# Designing a minibinder against an Aeromonas Cro/Cl family regulator

An isoleucine projects from a helix of our target, a Cro/Cl family transcriptional regulator from Aeromonas, and side chains of an 85-residue helical minibinder gather around it. All the structures and binding effects described here are computed, and none is measured.

Target sequence: MKKHEVIGYFGNMARAMKAIGISRSLAVKWGEVIPAQHAVSFVIASNGELRLGLEDYPLLKEQDHSTQQAA

Starting binder: SDEEYERYAASLFEEGGSYDEILRRLDRLVEANPEQSEALLRGFQKELLKQMSAAELFSEEGRRVLDQFVAIKRKAKRLRARAAQ

Predicted structure:
């Protein structure tokens, strides 16, 4: 999950950080890729509109044969 | 109070069982208590994120748990909207 995807859903980073209950100042330290723990919080806060992308988190990838299924 | 409902939702994990069973308990509470469902969902989410690491939540099981929780959250929103009419 990338920072611009979060901004696209919530309008700006300040609104996004408020939605997950975290200090806005922490997001200044983030790179373009959102920390994995906060990515999960954004999925929940967006009611599933934002999705977890395993491609952004190679250390968390499982080599399972799980297939992303649209719908 | 909201805090009581938040603690009650968190206590669902203390009864044990699989995440499927715990989520079914939450689903029943939300359906029976639409006006308190925001507090129930907040308390459940907080405890869920304490119980599961980011690595576990990105696993196949973790993603399934999140999908079920999000579905309950969306249902609760529909029920609250209906109750407000």
């Amino acid at each position: 999950m990338k920072k611009h995807e979060v901004i696209g859903y919530f309008g700006n980073m300040a609104r996004a950080m408020k939605a997950i209950g975290i200090s806005r100042s922490l997001a200044v330290k983030w790179g373009e890729v959102i920390p994995a723990q906060h990515a999960v919080s954004f999925v929940i806060a967006s009611n599933g509109e934002l999705r977890l992308g395993l491609e952004d988190y190679p250390l968390l990838k499982e080599q399972d044969h799980s297939t992303q299924q649209a719908a | 109070s909201d805090e009581e409902y938040e603690r009650y939702a968190a206590s669902l994990f203390e009864e044990g069982g699989s995440y499927d069973e715990i989520l079914r308990r939450l689903d029943r509470l939300v359906e029976a208590n639409p006006e308190q469902s925001e507090a129930l969902l907040r308390g459940f989410q907080k405890e869920l994120l304490k119980q599961m690491s980011a690595a576990e939540l990105f696993s196949e099981e973790g993603r399934r748990v999140l999908d079920q929780f999000v579905a309950i959250k969306r249902k609760a929103k529909r029920l609250r909207a209906r109750a407000a009419q």

That isoleucine is Ile44, and binder Gln45, Leu66 and Phe69 rest against it. Binder Lys73 hydrogen-bonds to its backbone and to target Asn47, in the following loop. Binder Leu49 and Leu57 meet target Val40, while binder Phe58 lies among several hydrophobic side chains. Each mutant is made from the current lead, initially this starting design, and judged against it.

1. What does F58W do, given that binder Phe58, on helix 4, touches target Ala36, Val40, Leu52, Leu54, Tyr57 and Leu60? Predicted affinity decreases, and we keep the starting design. The mutant cannot be placed reliably on the target, so we have no new contacts to inspect. Perhaps the larger double ring is the wrong shape for this patch.

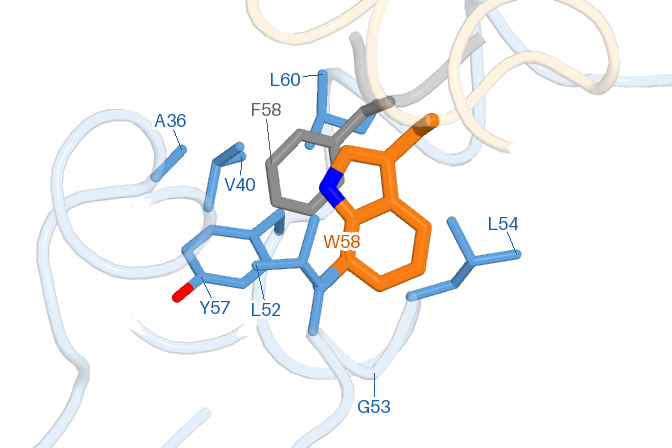
F58W, with the old side chain in gray, the new in orange, and target residues including Ala36, Val40, Leu52, Leu54, Tyr57 and Leu60 in blue. Dashes in these pictures mark polar contacts in a single prediction; the text goes by what most predictions agree on, which may be fewer bonds.

2. Binder Ala55, also on helix 4, only grazes target Leu60, so what should we expect from A55E? Predicted affinity is about the same, and the current lead stands. Glutamate does lie against Leu60, presumably through its methylene groups, but that contact seems to be worth little.

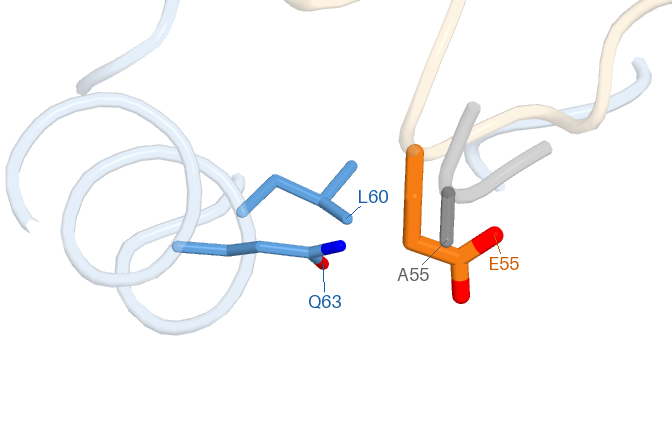
A55E beside target Leu60 and Gln63.

3. And A54R next door, where the binder's alanine just brushes target Ala36? This mutant is expected to be a weaker binder and is dropped. No dependable bound structure emerges. A long, charged side chain may be hard to accommodate beside the small, nonpolar Ala36.

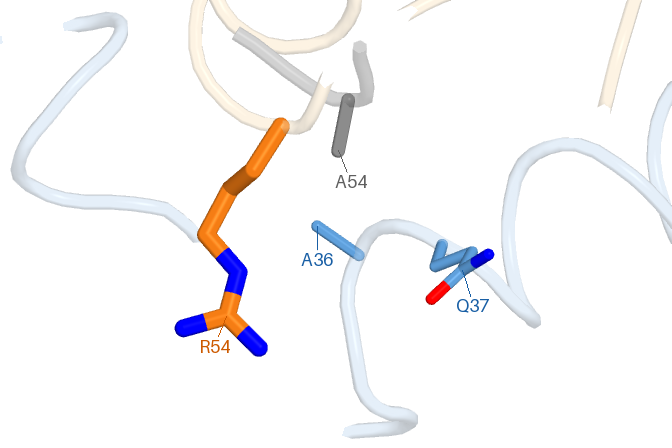
A54R with target Ala36 and Gln37.

4. On binder helix 5, Lys77 makes no lasting contact with the target. Does K77Q matter? It brings a large predicted gain, and the mutant becomes the current lead. Gln77 hydrogen-bonds to target Asn47. Both side chains end in amides, which can donate and accept hydrogen bonds, and this pairing probably secures the helix against the target loop.

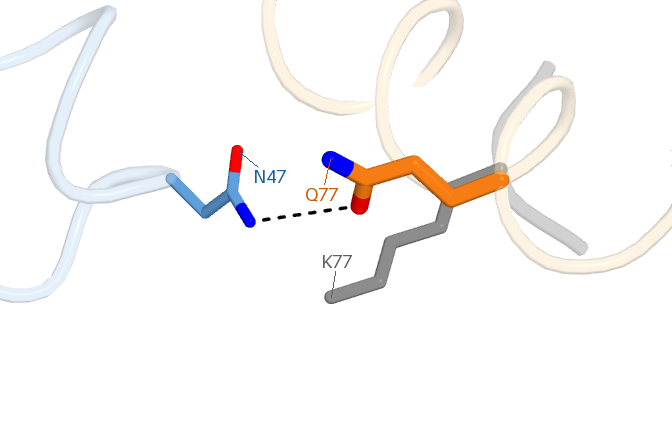
K77Q near target Asn47.

5. Binder Gln45, on helix 3, leans on target Ile44. How does Q45F fare? The result is a predicted loss, so glutamine stays. The ring reaches target Val40, Ser41 and Ile44, and binder Val70 and Lys73 also settle against Ile44, but binder Leu66 loses its hold there. The rearrangement may cost more than the added contacts repay.

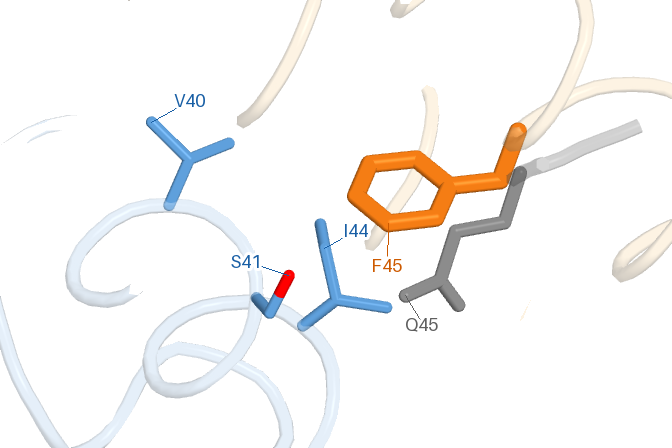
Q45F among target Val40, Ser41 and Ile44.

6. What follows from V70L, which lengthens a helix 5 side chain lying against target Asn47? Predicted affinity decreases, and we retain valine. Leucine still touches Asn47, and binder Arg74 gains a hydrogen bond to that residue's backbone. However, binder Gln77 loses its bond to Asn47, and binder Asp67 its salt bridge to target Arg51. The extra bulk plausibly pushes these polar partners out of alignment.

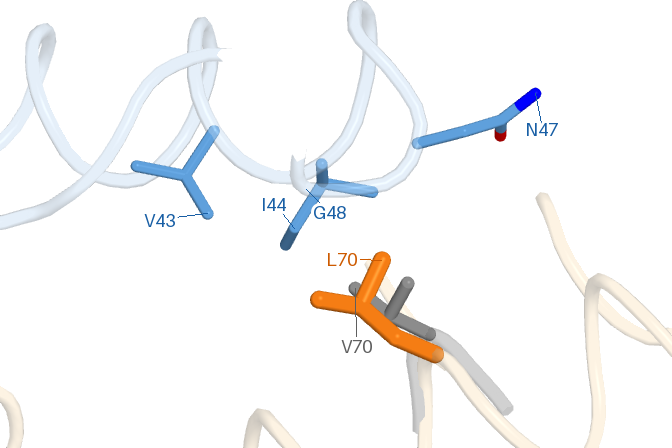
V70L with target Val43, Ile44, Asn47 and Gly48.

7. In the current lead, binder Ala54 sits against target Ala36. What will A54V do? The mutant is expected to be a stronger binder, and it takes over as the current lead. Valine keeps Ala36 and adds target Gln37 and Leu60. A compact, branched hydrophobe apparently fills space that alanine leaves open, without arginine's length or charge.

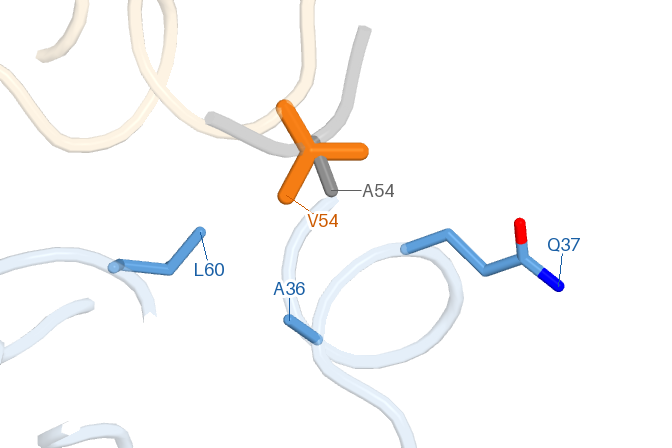
A54V beside target Ala36, Gln37 and Leu60.

8. Binder Phe58 occupies the hydrophobic patch around target Leu52, Leu54 and Tyr57, while binder Phe69 and Arg74 touch target Ile44 and Asn47, respectively. What comes of F58N+F69I+R74H? There is a large predicted loss, and none of the substitutions is kept. The binder has no trustworthy placement. Putting a small polar amide in a hydrophobic patch is a likely cause, but we cannot divide the blame among simultaneous changes.

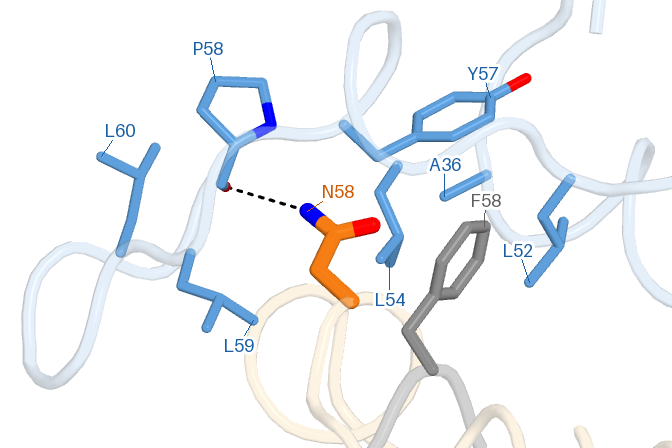
F58N, with target residues including Ala36, Leu52, Leu54, Tyr57 and Leu60.

9. What about reversing a charge with E56K, on helix 4, where binder Glu56 has no steady partner on the target? Predicted affinity is essentially unchanged, and glutamate remains. Lysine finds no partner either, which probably explains why either charge will do.

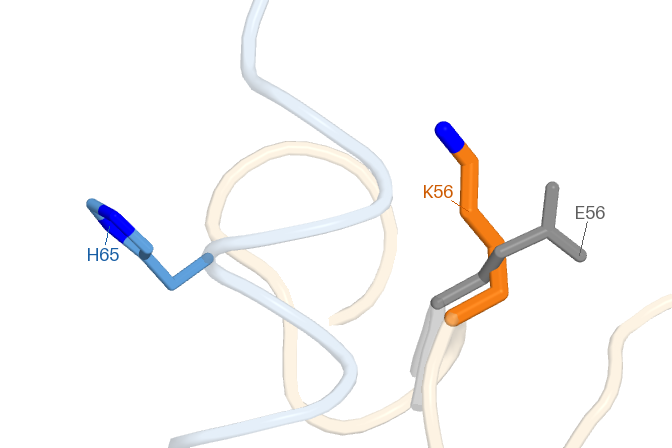
E56K shown with target His65.

10. Binder Arg74 lies along target Asn47, so what does R74H do by itself? We get a predicted loss and keep arginine. Histidine makes no persistent contact, perhaps because it is too short to reach the loop. This loss is smaller than that of mutant 8, suggesting that one or both phenylalanine substitutions contribute there too.

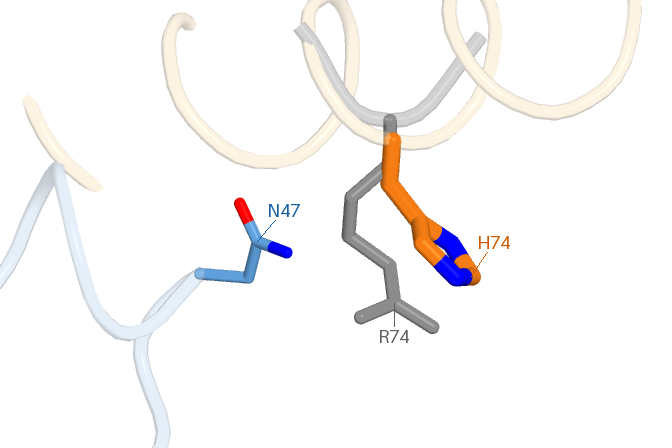
R74H and target Asn47.

11. Binder Ala55 skims target Leu60, binder Leu57 rests on target Val40, and binder Glu60, on helix 5, has no stable contact. Where does A55E+L57F+E60R take us? Predicted affinity increases, and all three substitutions enter the current lead. Glu55 now lies against target Leu60, Phe57 covers target Val40, and Arg60 just reaches target Asp64. Elsewhere, binder Arg63 gains target Leu54 and binder Leu66 gains target Val43 and Leu52, while binder Phe58 gives up target Val40 and Gly53. The interface may simply be better seated. Since A55E alone is neutral in the starting design, we might suspect the other two, but neither is isolated.

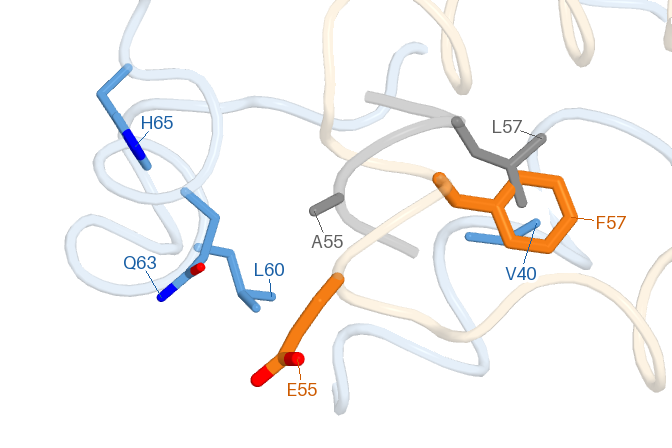
L57F and A55E with target Val40, Leu60, Gln63 and His65.

12. Binder Phe58 now contacts target Ala36, Leu52, Leu54, Tyr57 and Leu60. What happens with F58L, which is still hydrophobic but has no ring? The mutant is expected to be a weaker binder, so phenylalanine stays. Leucine holds Leu54, Tyr57 and Leu60 but misses Ala36 and Leu52, and binder Arg63 also parts from target Leu52. Evidently a side chain here needs the reach to span the patch as well as hydrophobic character.

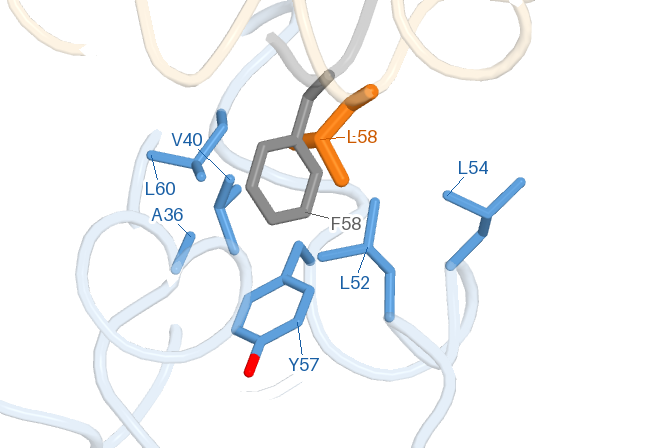
F58L among target Ala36, Val40, Leu52, Leu54, Tyr57 and Leu60.

13. With binder Phe58 in that patch, Leu66 against target Val43, Ile44 and Leu52, and Gln77 bonded to target Asn47, how does F58I+L66R+Q77M turn out? Predicted affinity decreases sharply, and the mutant is discarded. No convincing bound arrangement is found. Any of the changes could contribute: isoleucine lacks the ring, arginine brings charge to a nonpolar surface, and methionine has no amide to offer Asn47.

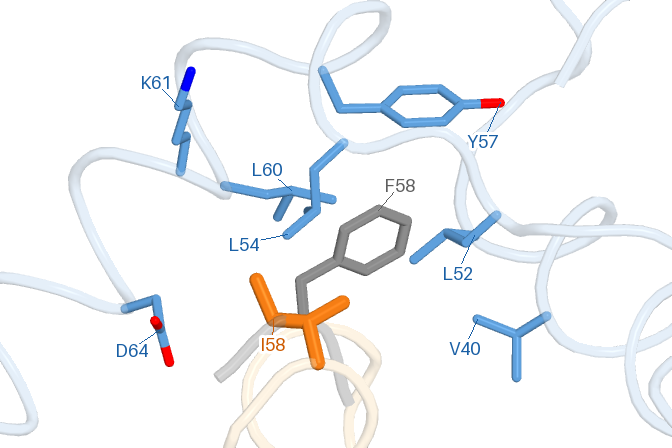
F58I, with target residues including Val40, Leu52, Leu54, Tyr57 and Leu60.

14. Back on helix 3, where binder Gln45 meets target Ile44, what is the effect of Q45R? Predicted affinity holds roughly level, and the current lead is unchanged. Arginine keeps the Ile44 contact and adds a hydrogen bond to target Ser41. That bond may only repay the cost of shedding water and immobilizing a flexible side chain.

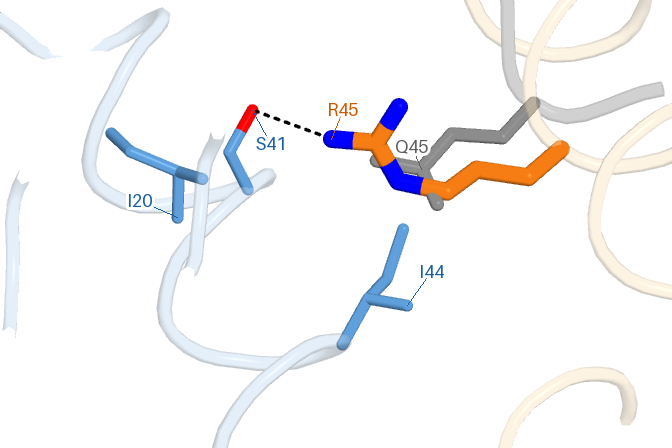
Q45R with target Ile20, Ser41 and Ile44.

15. Binder Glu55 rests against target Leu60. Does E55H shift the balance? The mutant is expected to bind about as well, and we stay with glutamate. Histidine touches the same leucine, suggesting that the negative charge is unimportant to this contact.

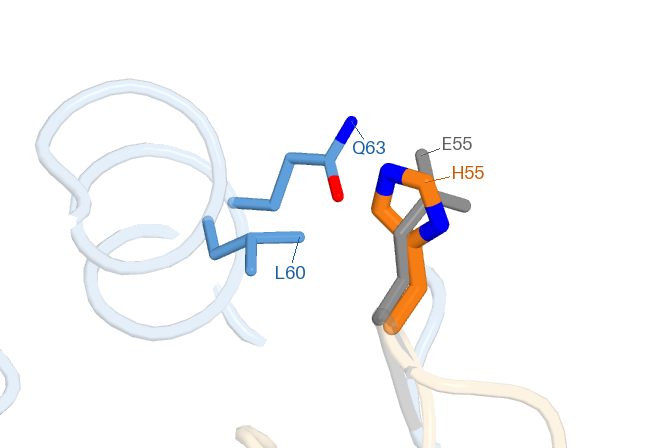
E55H next to target Leu60 and Gln63.

16. And if E55R swaps that same glutamate on target Leu60 for a positive residue? There is no appreciable predicted gain or loss, so glutamate again remains. Arginine also lies against Leu60. Acidic, basic and ring-bearing side chains all seem able to supply the modest carbon surface involved.

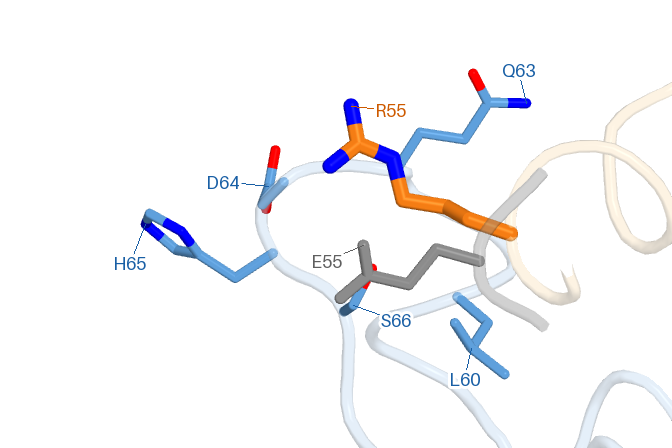
E55R with target Leu60, Gln63, Asp64, His65 and Ser66.

17. Binder Phe69, on helix 5, presses on target Ile44. What do we expect of F69R? The predicted loss is large, and the substitution is rejected. Arginine makes no sustained contact, binder Lys73 loses its hydrogen bond to the Ile44 backbone, and binder Arg63 leaves target Leu52. The ring probably both covers the isoleucine and positions the helix for its neighbors, which a flexible, charged side chain does poorly.

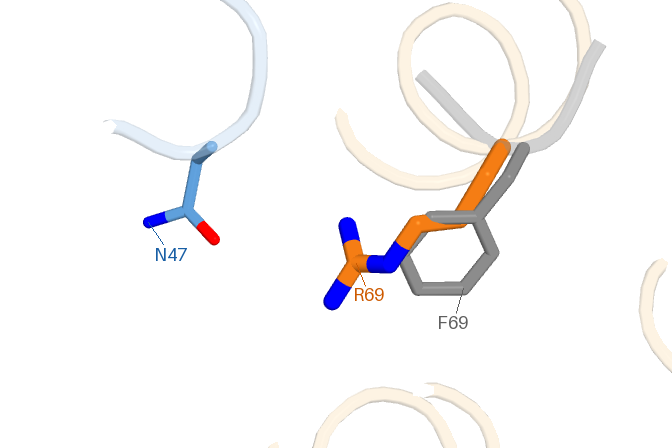
F69R with target Asn47, the old binder being overlaid on the new pose.

18. Binder Phe57 sits on target Val40, so what does adding a hydroxyl through F57Y do? Predicted affinity decreases, and phenylalanine is retained. The binder's tyrosine still sits on Val40, so the contacts do not explain the result. One possibility is that the hydroxyl loses water without finding a partner.

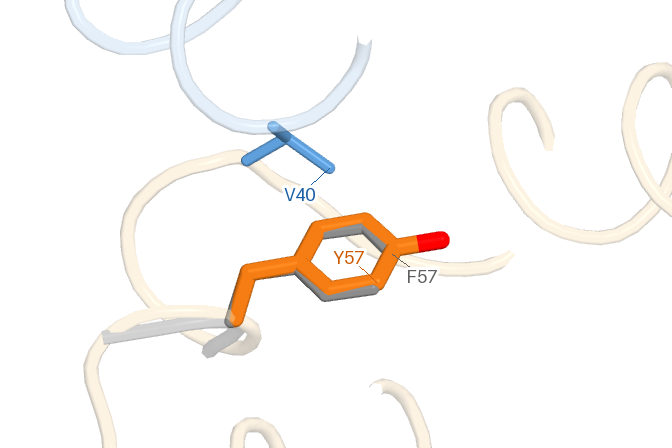
F57Y against target Val40.

The best design overall is mutant 11, which carries A54V+A55E+L57F+E60R+K77Q. It is expected to be a much stronger binder than the starting design, and its interface is predicted with confidence.

Final binder: SDEEYERYAASLFEEGGSYDEILRRLDRLVEANPEQSEALLRGFQKELLKQMSVEEFFSREGRRVLDQFVAIKRKAQRLRARAAQ

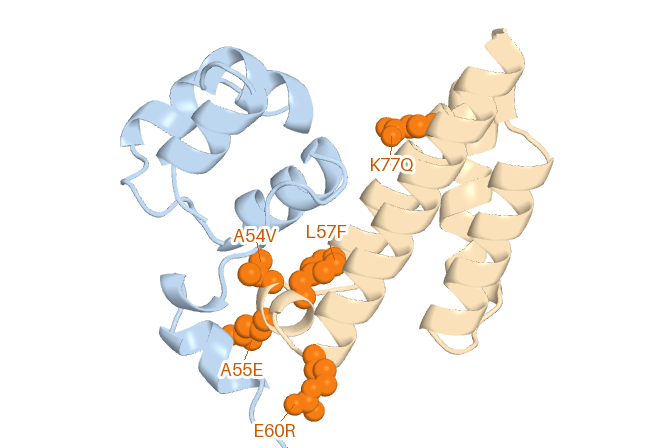
The whole final complex, with the target in pale blue, the binder in pale orange, and side chains that differ from the start as orange spheres.

So what does this target want from a binder? The predictions favor well-fitted hydrophobic side chains over its nonpolar surface. Binder position 58 prefers phenylalanine to tryptophan or leucine for spanning target Ala36, Leu52, Leu54, Tyr57 and Leu60. Binder Phe69 covers target Ile44, with Leu66 alongside. A compact valine at binder position 54 suits target Ala36 and Gln37, and at binder position 57 phenylalanine is favored over tyrosine against target Val40.

At the target's Asn47 loop, the predictions favor well-aligned partners on binder helix 5: glutamine at 77 for its hydrogen bond, arginine at 74 for its reach, and a small valine at 70 that seems to leave them room. The hydrogen bonds of binder Lys73 and the salt bridge from binder Asp67 to target Arg51 complete this modelled network, although neither residue is varied. Binder positions 55 and 56 tolerate either charge, and 45 accepts glutamine or arginine.

The predictions argue against arginine at binder positions 54 and 69, phenylalanine at 45, extra bulk at 70 and resizing the ring at 58. An added contact is no guarantee of a predicted gain, especially when it displaces one the binder already makes.